# Antibody Fv mutants against an NfeD-like C-terminal domain-containing protein

Target, an NfeD-like C-terminal domain-containing protein: MTVRFLNSTAARDIKPGDKIECFGEWYWVRYINYHGASLTLRLQPEDEPLSPLRENDRVVVTVPGDLMIDVEVR

Starting Fv, numbered sequentially along each chain: VH: EVQLLESGGGVVQPGGSLRLSCAASGFTFSKHSMNWVRQAPGRGLEWVSAIGRSGGSTYYADSVKGRFTISRDNSKNTLYLQMNSLRAEDTAVYYCAKREFSFDSSGNLILYSYWGQGTLVTVSS VL: DIVMTQSPLSLPVTPGEPASISCRSSQSLVQLNGKWILDWYLQKPGQSPQLLIYLASSRASGVPDRFSGSGSGTDFTLKISRVEAEDVGVYYCMQQQGALYTFGQGTRLEIK

Computed backbone of the complex, before any changes:
Amino acid sequence: MTVRFLNSTAARDIKPGDKIECFGEWYWVRYINYHGASLTLRLQPEDEPLSPLRENDRVVVTVPGDLMIDVEVR
Amino acid sequence: EVQLLESGGGVVQPGGSLRLSCAASGFTFSKHSMNWVRQAPGRGLEWVSAIGRSGGSTYYADSVKGRFTISRDNSKNTLYLQMNSLRAEDTAVYYCAKREFSFDSSGNLILYSYWGQGTLVTVSS
Amino acid sequence: DIVMTQSPLSLPVTPGEPASISCRSSQSLVQLNGKWILDWYLQKPGQSPQLLIYLASSRASGVPDRFSGSGSGTDFTLKISRVEAEDVGVYYCMQQQGALYTFGQGTRLEIK
Repeated sequence: MTVRFLNSTAARDIKPGDKIECFGEWYWVRYINYHGASLTLRLQPEDEPLSPLRENDRVVVTVPGDLMIDVEVR
Repeated sequence: EVQLLESGGGVVQPGGSLRLSCAASGFTFSKHSMNWVRQAPGRGLEWVSAIGRSGGSTYYADSVKGRFTISRDNSKNTLYLQMNSLRAEDTAVYYCAKREFSFDSSGNLILYSYWGQGTLVTVSS
Repeated sequence: DIVMTQSPLSLPVTPGEPASISCRSSQSLVQLNGKWILDWYLQKPGQSPQLLIYLASSRASGVPDRFSGSGSGTDFTLKISRVEAEDVGVYYCMQQQGALYTFGQGTRLEIK
């Protein structure tokens, strides 16, 4: 069994290239847009192939900047 | 057809233990996170716990942390809740549940929500 | 921790009349693809909860168009344009942040 090491991180401190938990699942953060006290994260499922795929496969979430999100470390 | 079937409920004394099971069918169990939600008699819904699709990430409500352990066996399509150090306030119907967002052919999000029938846990002296 | 507050908690309604239920969150909710992650569930007597509305305003499959949802940010409303006897039960709003679900305390709708 492989164990993830996690850090609970305020959403405003997440960076592109981080891997985060949303909805009980894991996603790579592709892009971040900031909107005052909130931000929009463009997410790619952890197990999606690295090839360019259709836009309708994207997951885009908007969260408050102070929402604590689990980020995988290392 | 998605089905979630809970079992393992019963009557137990305070301080006792029970293990709940939820048998899942009609979907690829190993690709989805799962939840336990409970409802005390005559009361509202309370989220209890969640587990990621691989079982590596687990989450608990503050009211159950340290006493309950969620787990899953993807080879058996089964979700578990080990409940230890039970208290009277844990008396409830326990539901196995999942939420799933999907895209239709036009790219619109559709939510599917599935709940089991529930299993009753009664903690009384 | 986010709190979901429903109003009213008890809602006696005359058949054929409209009903309205409010749900307010203590902080702005999460959006998925530009839509607020806010569900409405109905639990009829003796049954498991069933989804009525998701993403604040989208009706689940099989839900009559007399049910409608609206709202944004922290304030959300479920409306029933003409209450029928089959609508009796407890209505819950629910939000999801990450893995965490948070339910409102419920609104009991009864025919008077």

All structures and binding outcomes here come from computational prediction, not from measurement.

## Mutant 1

Heavy-chain R53L replaces a CDR-H2 arginine that lies against target Glu25 and forms a salt bridge with Asp47. Light-chain I37G removes a CDR-L1 side chain resting on target Phe23. The pair is predicted to diminish binding sharply relative to the starting design, which remains the baseline. No reliable complex emerges, possibly because a charge pair and a hydrophobic contact are lost together.

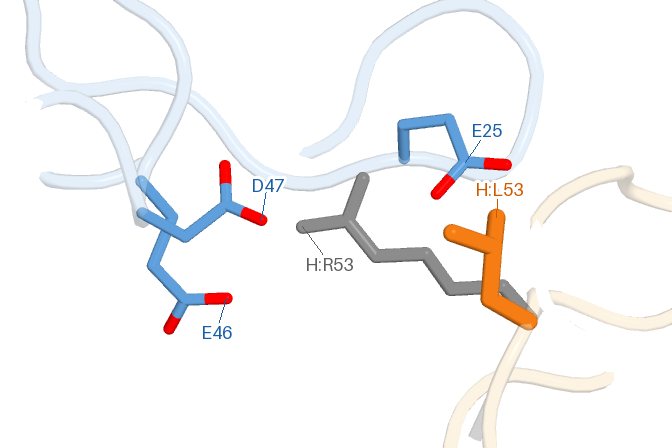
Heavy-chain R53L overlaid on the baseline pose near target Glu25, Glu46 and Asp47, with the old side chain gray, the new one orange and target residues blue. In every panel, a dashed line is a polar contact in that particular model; the text counts only contacts that most of the models share.

## Mutant 2

Heavy-chain G52A alters a glycine that grazes target Gly24. Light-chain N33A replaces a residue hydrogen-bonded to the target Val60 backbone, and light-chain I37P changes the contact with Phe23. This mutant is far inferior by the score, and its placement is uncertain. Alanine lacks asparagine's bonding amide and proline may distort CDR-L1, but their effects cannot be separated.

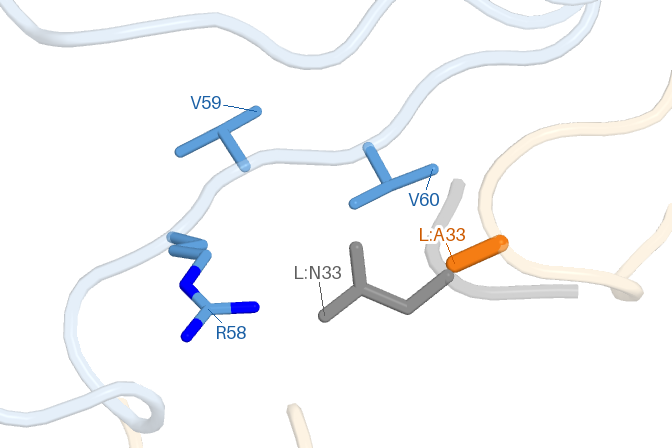
Light-chain N33A overlaid on the baseline pose beside target Arg58, Val59 and Val60.

## Mutant 3

Heavy-chain S33E changes a serine at the fringe of target Phe23 and Glu25. Light-chain L32P and N33E replace a leucine brushing Phe23 and Val59 to Val61, and the asparagine bonded to Val60. The combination is predicted to be severely damaging, with no dependable binding mode. Heavy-chain Glu33 may repel target Glu25, while proline could upset the backbone pairing of CDR-L1.

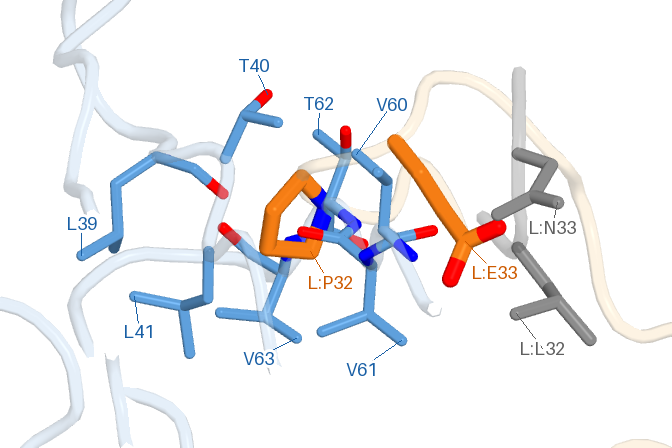
Light-chain N33E and L32P overlaid on the baseline pose near target Val60 to Val63.

## Mutant 4

Light-chain I37L reshapes the side chain touching target Phe23, and light-chain L100P changes a CDR-L3 residue with no persistent target contact. A steep fall in binding is predicted. The complex is too uncertain to yield contacts. Position 37 may need a β-branched side chain, or proline may bend CDR-L3, where light-chain Gly98 bonds to the target backbone.

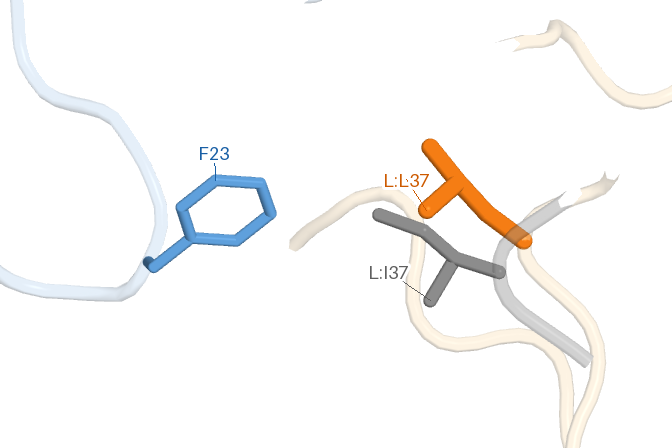
Light-chain I37L overlaid on the baseline pose next to target Phe23.

## Mutant 5

Heavy-chain G52S adds a side chain near target Gly24. Light-chain L32D and N33Y replace the leucine bordering target Phe23 and the asparagine bonded to Val60. By the score, the mutant is greatly inferior to the baseline. It has no well-defined pose, perhaps because aspartate brings charge to a nonpolar patch and tyrosine cannot reproduce asparagine's bonding geometry.

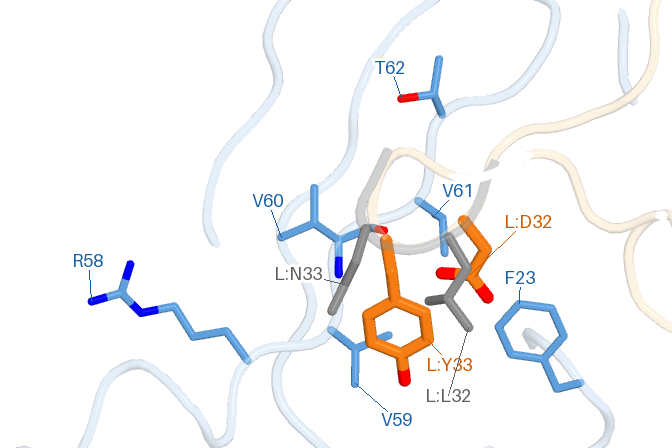
Light-chain N33Y and L32D overlaid on the baseline pose near target Phe23 and Arg58 to Thr62.

## Mutant 6

Heavy-chain S54R lengthens a CDR-H2 residue that has no lasting target contact, and light-chain I37V trims the side chain on target Phe23. Together they are predicted to boost binding greatly, and this mutant becomes the baseline.

Heavy-chain Arg54 forms salt bridges with target Glu46 and Asp47, despite sitting near the like charge of Arg4. Light-chain Val37 keeps the Phe23 contact. Elsewhere, heavy-chain Ser33 and Ser57 gain hydrogen bonds to target Glu25 and Arg4, respectively, and heavy-chain Phe103 settles against target Arg58. Better charge matching with the acidic loop is a likely reason, although neither mutation is tested alone.

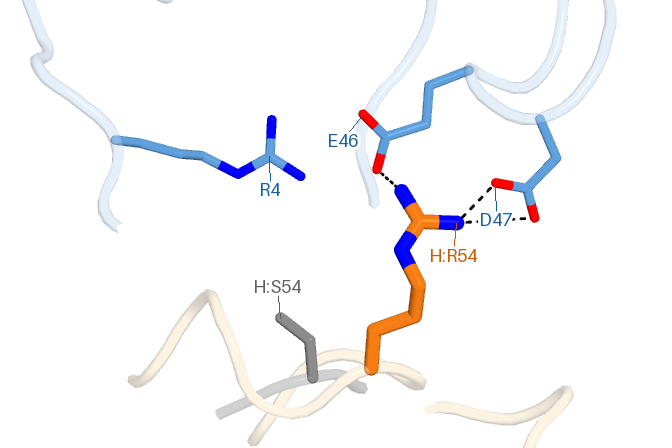
Heavy-chain S54R with target Arg4, Glu46 and Asp47.

## Mutant 7

Heavy-chain R53N replaces the arginine now paired with both Glu25 and Asp47 of the target. Heavy-chain S57M replaces a serine hydrogen-bonded to target Arg4 and Trp26. The changes are predicted to be damaging and are not retained. Asn53 only skims the acids, Met57 rests on target Arg4, Leu6 and Trp26, and heavy-chain Ser33 loses its bond to Glu25. The added packing apparently cannot repay the missing polar interactions.

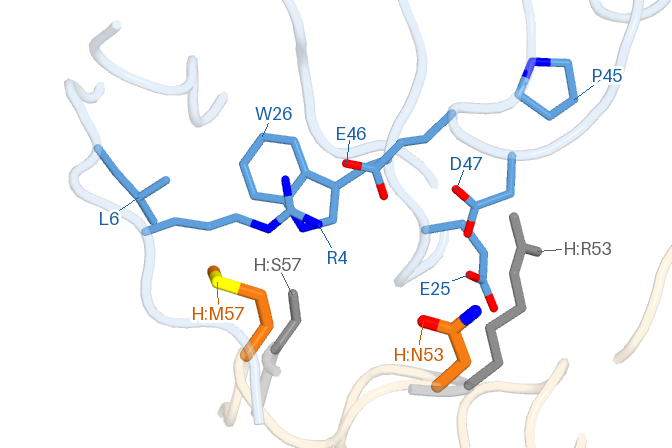
Heavy-chain S57M and R53N with target Arg4, Leu6, Glu25, Trp26 and Asp47.

## Mutant 8

Three heavy-chain mutations are combined: G55Y at a glycine grazing target Met1, S57F at the serine bonded to Arg4 and Trp26, and F103S at the CDR-H3 ring lying on Arg58. The result is inferior by the score. Tyr55 meets target Thr2 and Phe57 meets Leu6, while Ser103 makes no steady contact. These new ring contacts seem a poor exchange for the hydrogen bonds and the Arg58 packing.

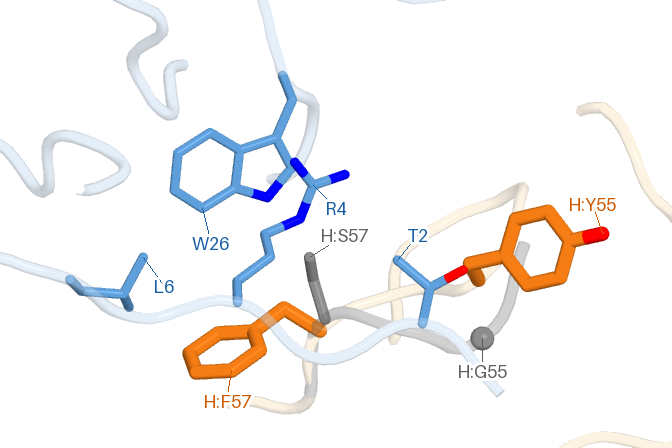
Heavy-chain S57F and G55Y with target Thr2, Arg4, Leu6 and Trp26.

## Mutant 9

Heavy-chain F103G removes the ring on target Arg58. Light-chain V30W enlarges a residue touching target Phe23 and Val63, and light-chain A99G changes one whose backbone bonds to Glu21. The set is predicted to diminish binding markedly and gives no trustworthy pose. Tryptophan may be too bulky for this spot, and the glycines may loosen both CDR3 loops.

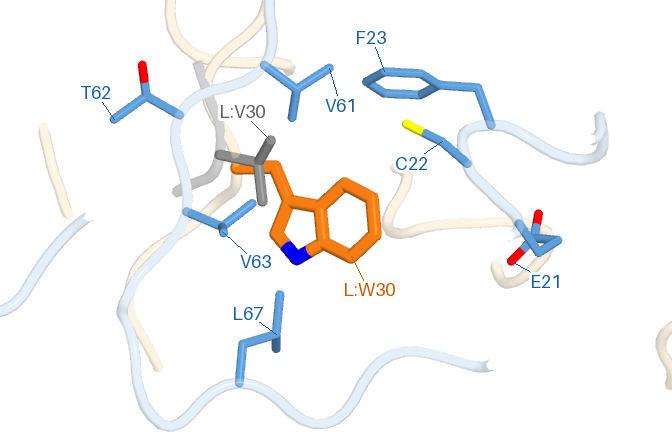
Light-chain V30W with target Phe23, Val61, Val63 and Leu67.

## Mutant 10

Light-chain L32W, V37F and G98F all surround target Phe23: the leucine and valine pack against it, and the glycine shares a backbone hydrogen bond with it. The prediction is that they are highly damaging. No convincing complex forms, and crowding by the added aromatic rings is a plausible cause.

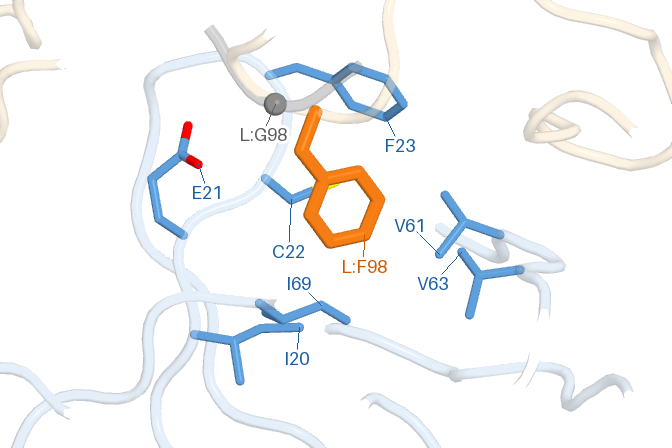
Light-chain G98F with target Glu21, Cys22, Phe23 and Val63.

## Mutant 11

Heavy-chain R53A removes the partner of target Glu25 and Asp47, while heavy-chain F101D replaces a CDR-H3 residue without a stable target contact. This pair proves far inferior by the score, and its docking is unresolved. Losing a positive charge and adding a negative one probably suits this acidic surface poorly, though Phe101 may also support its own loop.

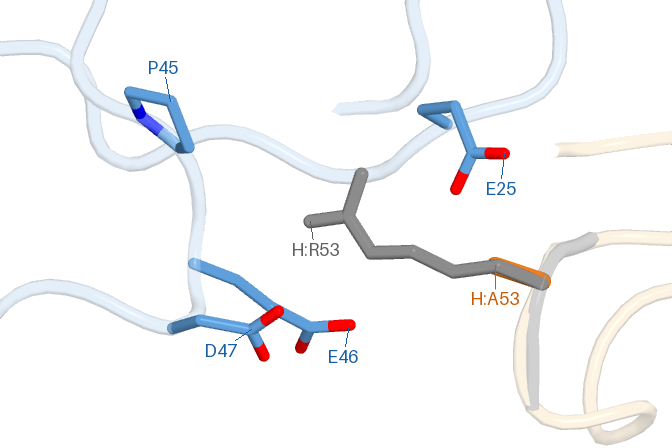
Heavy-chain R53A overlaid on the baseline pose near target Glu25, Glu46 and Asp47.

## Mutant 12

Heavy-chain Y59D replaces a ring resting on target Glu21. Light-chain L32D and G98W change residues that meet target Phe23 through packing and backbone bonding, respectively. Binding is predicted to diminish drastically, and no pose is credible. Heavy-chain Asp59 could repel Glu21, light-chain Asp32 is ill suited to an aromatic neighbor, and tryptophan may not fit where glycine sat.

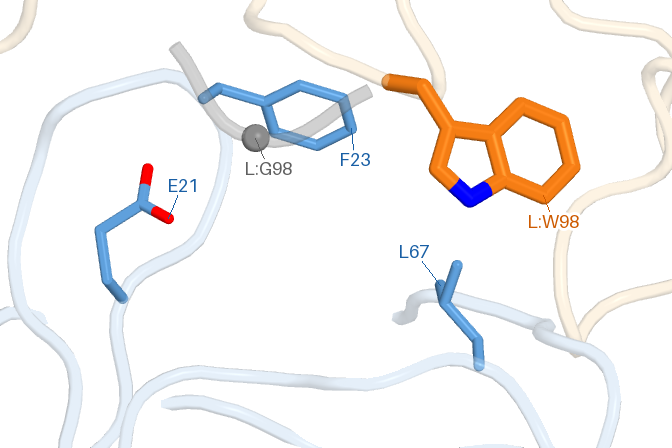
Light-chain G98W overlaid on the baseline pose near target Glu21, Phe23 and Leu67.

## Mutant 13

Heavy-chain S57V, Y59N and F103Y alter, in order, the hydrogen bonds to target Arg4 and Trp26, the packing on Glu21 and the packing on Arg58. The trio is predicted to be strongly damaging. Val57 touches Trp26 without hydrogen bonding, Asn59 disengages, and Tyr103 merely brushes Arg58 and Val59. Heavy-chain Ser33 also loses its bond to target Glu25, as does light-chain Asn33 to the Arg58 backbone. The size of the drop probably reflects these accumulated losses.

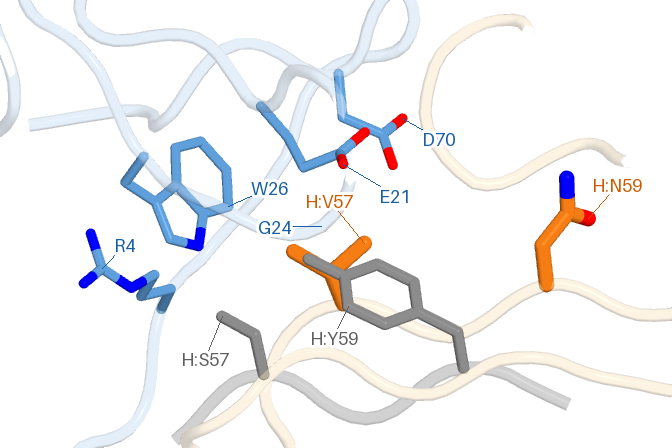
Heavy-chain S57V and Y59N with target Arg4, Glu21, Trp26 and Asp70.

## Mutant 14

Heavy-chain R53L removes the charge facing target Glu25 and Asp47, and light-chain L32P and V37G replace side chains on Phe23. The score places this mutant as far inferior, with no reliable orientation on the target. As in mutant 1, the acidic patch and the aromatic contact are probably compromised at once.

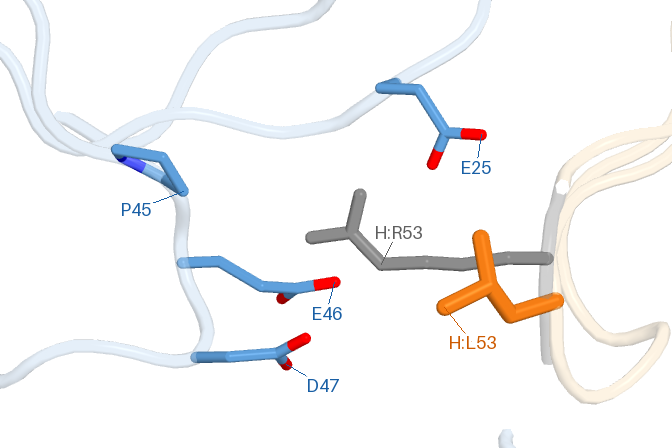
Heavy-chain R53L overlaid on the baseline pose beside target Glu25 and Pro45 to Asp47.

## Mutant 15

Light-chain L32G and Q96R change a CDR-L1 leucine and a CDR-L3 glutamine that both lean on target Phe23. A large loss of binding is predicted, and the complex is poorly defined. Glycine presumably leaves the ring less covered, while arginine introduces length and charge beside it.

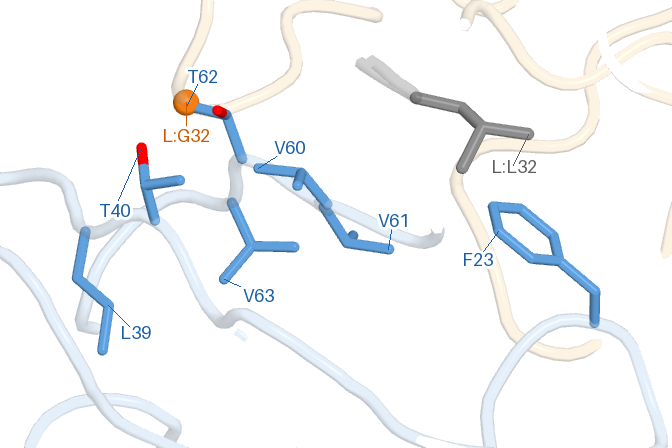
Light-chain L32G overlaid on the baseline pose near target Phe23 and Val60 to Val63.

## Mutant 16

Heavy-chain G56D changes a CDR-H2 glycine just within reach of target Met1 and Thr2. Heavy-chain L111S changes a CDR-H3 residue with no consistent target contact. The pair is predicted to be advantageous and is carried into a new baseline. Asp56 forms a salt bridge with target Arg4, while Ser111 still does not engage the target. The bridge is the likelier explanation and may offset repulsion between Arg4 and heavy-chain Arg54, but an indirect effect of L111S remains possible.

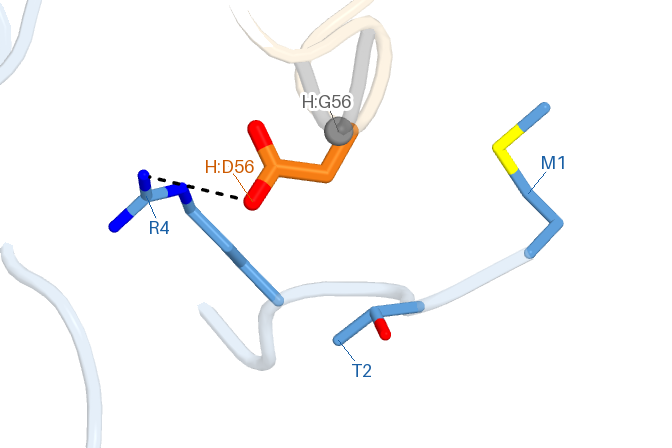
Heavy-chain G56D with target Met1, Thr2 and Arg4.

## Mutant 17

Heavy-chain R53K replaces the arginine that packs and hydrogen-bonds with target Glu25 and forms salt bridges with Glu25 and Asp47. Heavy-chain S57T adds a methyl group to the serine bonded to target Arg4 and Trp26. Light-chain Y101W enlarges a CDR-L3 residue lacking steady target contact. This mutant is superior by the score and takes over as the baseline.

Lys53 gives up the Glu25 salt bridge but keeps the other interactions. Thr57 preserves its hydrogen bonds and adds packing on Trp26, and light-chain Trp101 remains unengaged. Heavy-chain Tyr59 now also touches and hydrogen-bonds to target Asp70. Unlike earlier substitutions at heavy-chain 53 and 57, these conserve the charge and the hydroxyl, which may let the extra packing pay off. No mutation's share is isolated.

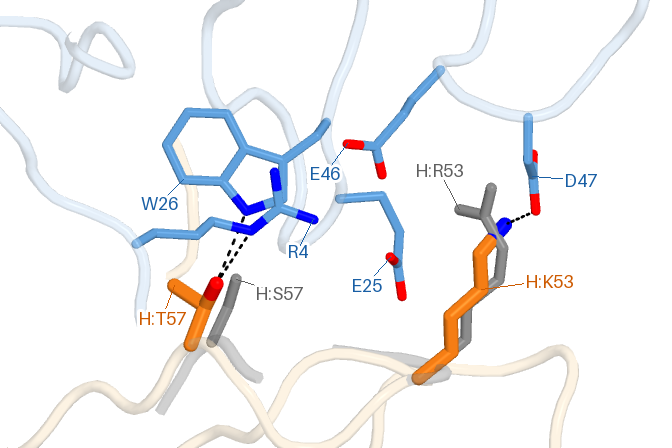
Heavy-chain R53K and S57T with target Arg4, Glu25, Trp26 and Asp47.

## Mutant 18

Light-chain S28H changes a serine at the edge of target Pro64, and light-chain V30P replaces a valine resting on Val63. Both together are predicted to be tolerated, leaving binding essentially unchanged, so the baseline stands.

His28 remains peripheral, and Pro30 packs against target Phe23 instead of Val63. Heavy-chain Asp56 and light-chain Gln96 gain hydrogen bonds to the backbones of target Arg4 and Phe23, respectively. Heavy-chain Thr57 trades its Arg4 bond for packing, while heavy-chain Ser33 loses its bond to Glu25 and Lys53 its packing there. The gains and losses appear to cancel.

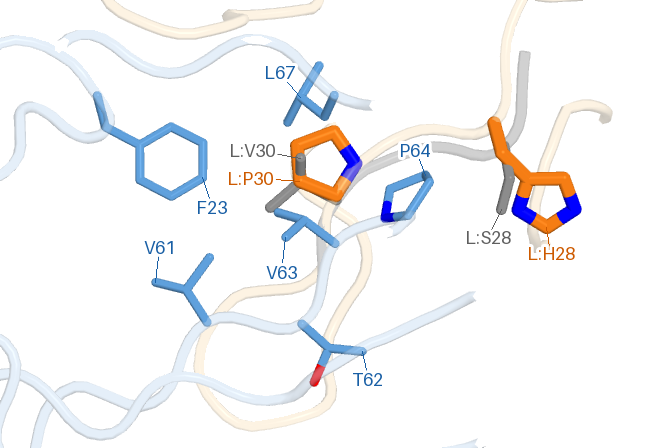
Light-chain V30P and S28H with target Phe23, Val63 and Pro64.

## Final design

Mutant 17 is the best overall, far superior to the starting design by the score and with a confidently predicted interface. It carries heavy-chain R53K, S54R, G56D, S57T and L111S, with light-chain I37V and Y101W.

Final sequence: VH: EVQLLESGGGVVQPGGSLRLSCAASGFTFSKHSMNWVRQAPGRGLEWVSAIGKRGDTTYYADSVKGRFTISRDNSKNTLYLQMNSLRAEDTAVYYCAKREFSFDSSGNLISYSYWGQGTLVTVSS VL: DIVMTQSPLSLPVTPGEPASISCRSSQSLVQLNGKWVLDWYLQKPGQSPQLLIYLASSRASGVPDRFSGSGSGTDFTLKISRVEAEDVGVYYCMQQQGALWTFGQGTRLEIK

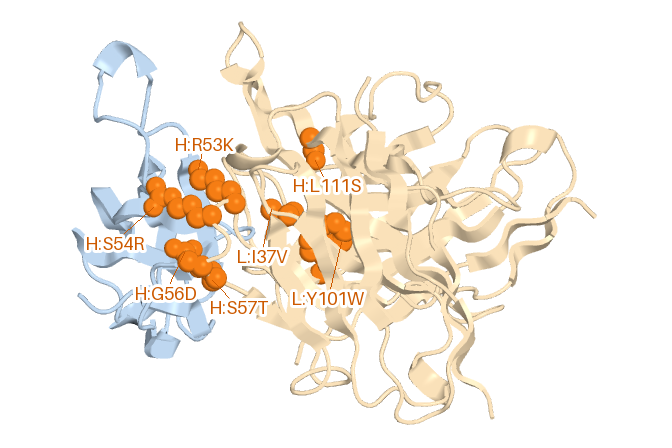
The whole final complex, with the target pale blue, the binder pale orange and side chains that differ from the start as orange spheres.

## What the predictions favor

In CDR-H2, the predictions favor matched charges: positive side chains at heavy-chain 53 and 54 facing target Glu25, Glu46 and Asp47, and aspartate at 56 facing Arg4. Heavy-chain 57 suits a small hydroxyl-bearing residue that bonds to target Arg4 and Trp26. Heavy-chain Tyr59 and Phe103 supply rings against target Glu21 and Asp70, and against Arg58, respectively.

Target Phe23 is the center of the nonpolar interface, enclosed by light-chain Leu32, Val37 and Gln96 and heavy-chain Phe101. Light-chain Gln31, Asn33 and Gly98 pair with the backbones of target Thr62, Val60 and Phe23, respectively, and light-chain 30 accommodates a compact residue such as valine or proline.

The predictions disfavor neutral residues at heavy-chain 53, purely hydrophobic ones at 57, and replacement of light-chain Asn33 or Gly98. They also argue against bulky rings, charges, glycine or proline in place of light-chain Leu32 and Val37. Every mutant combines mutations, so these preferences are inferred from recurring patterns and are not established for single positions.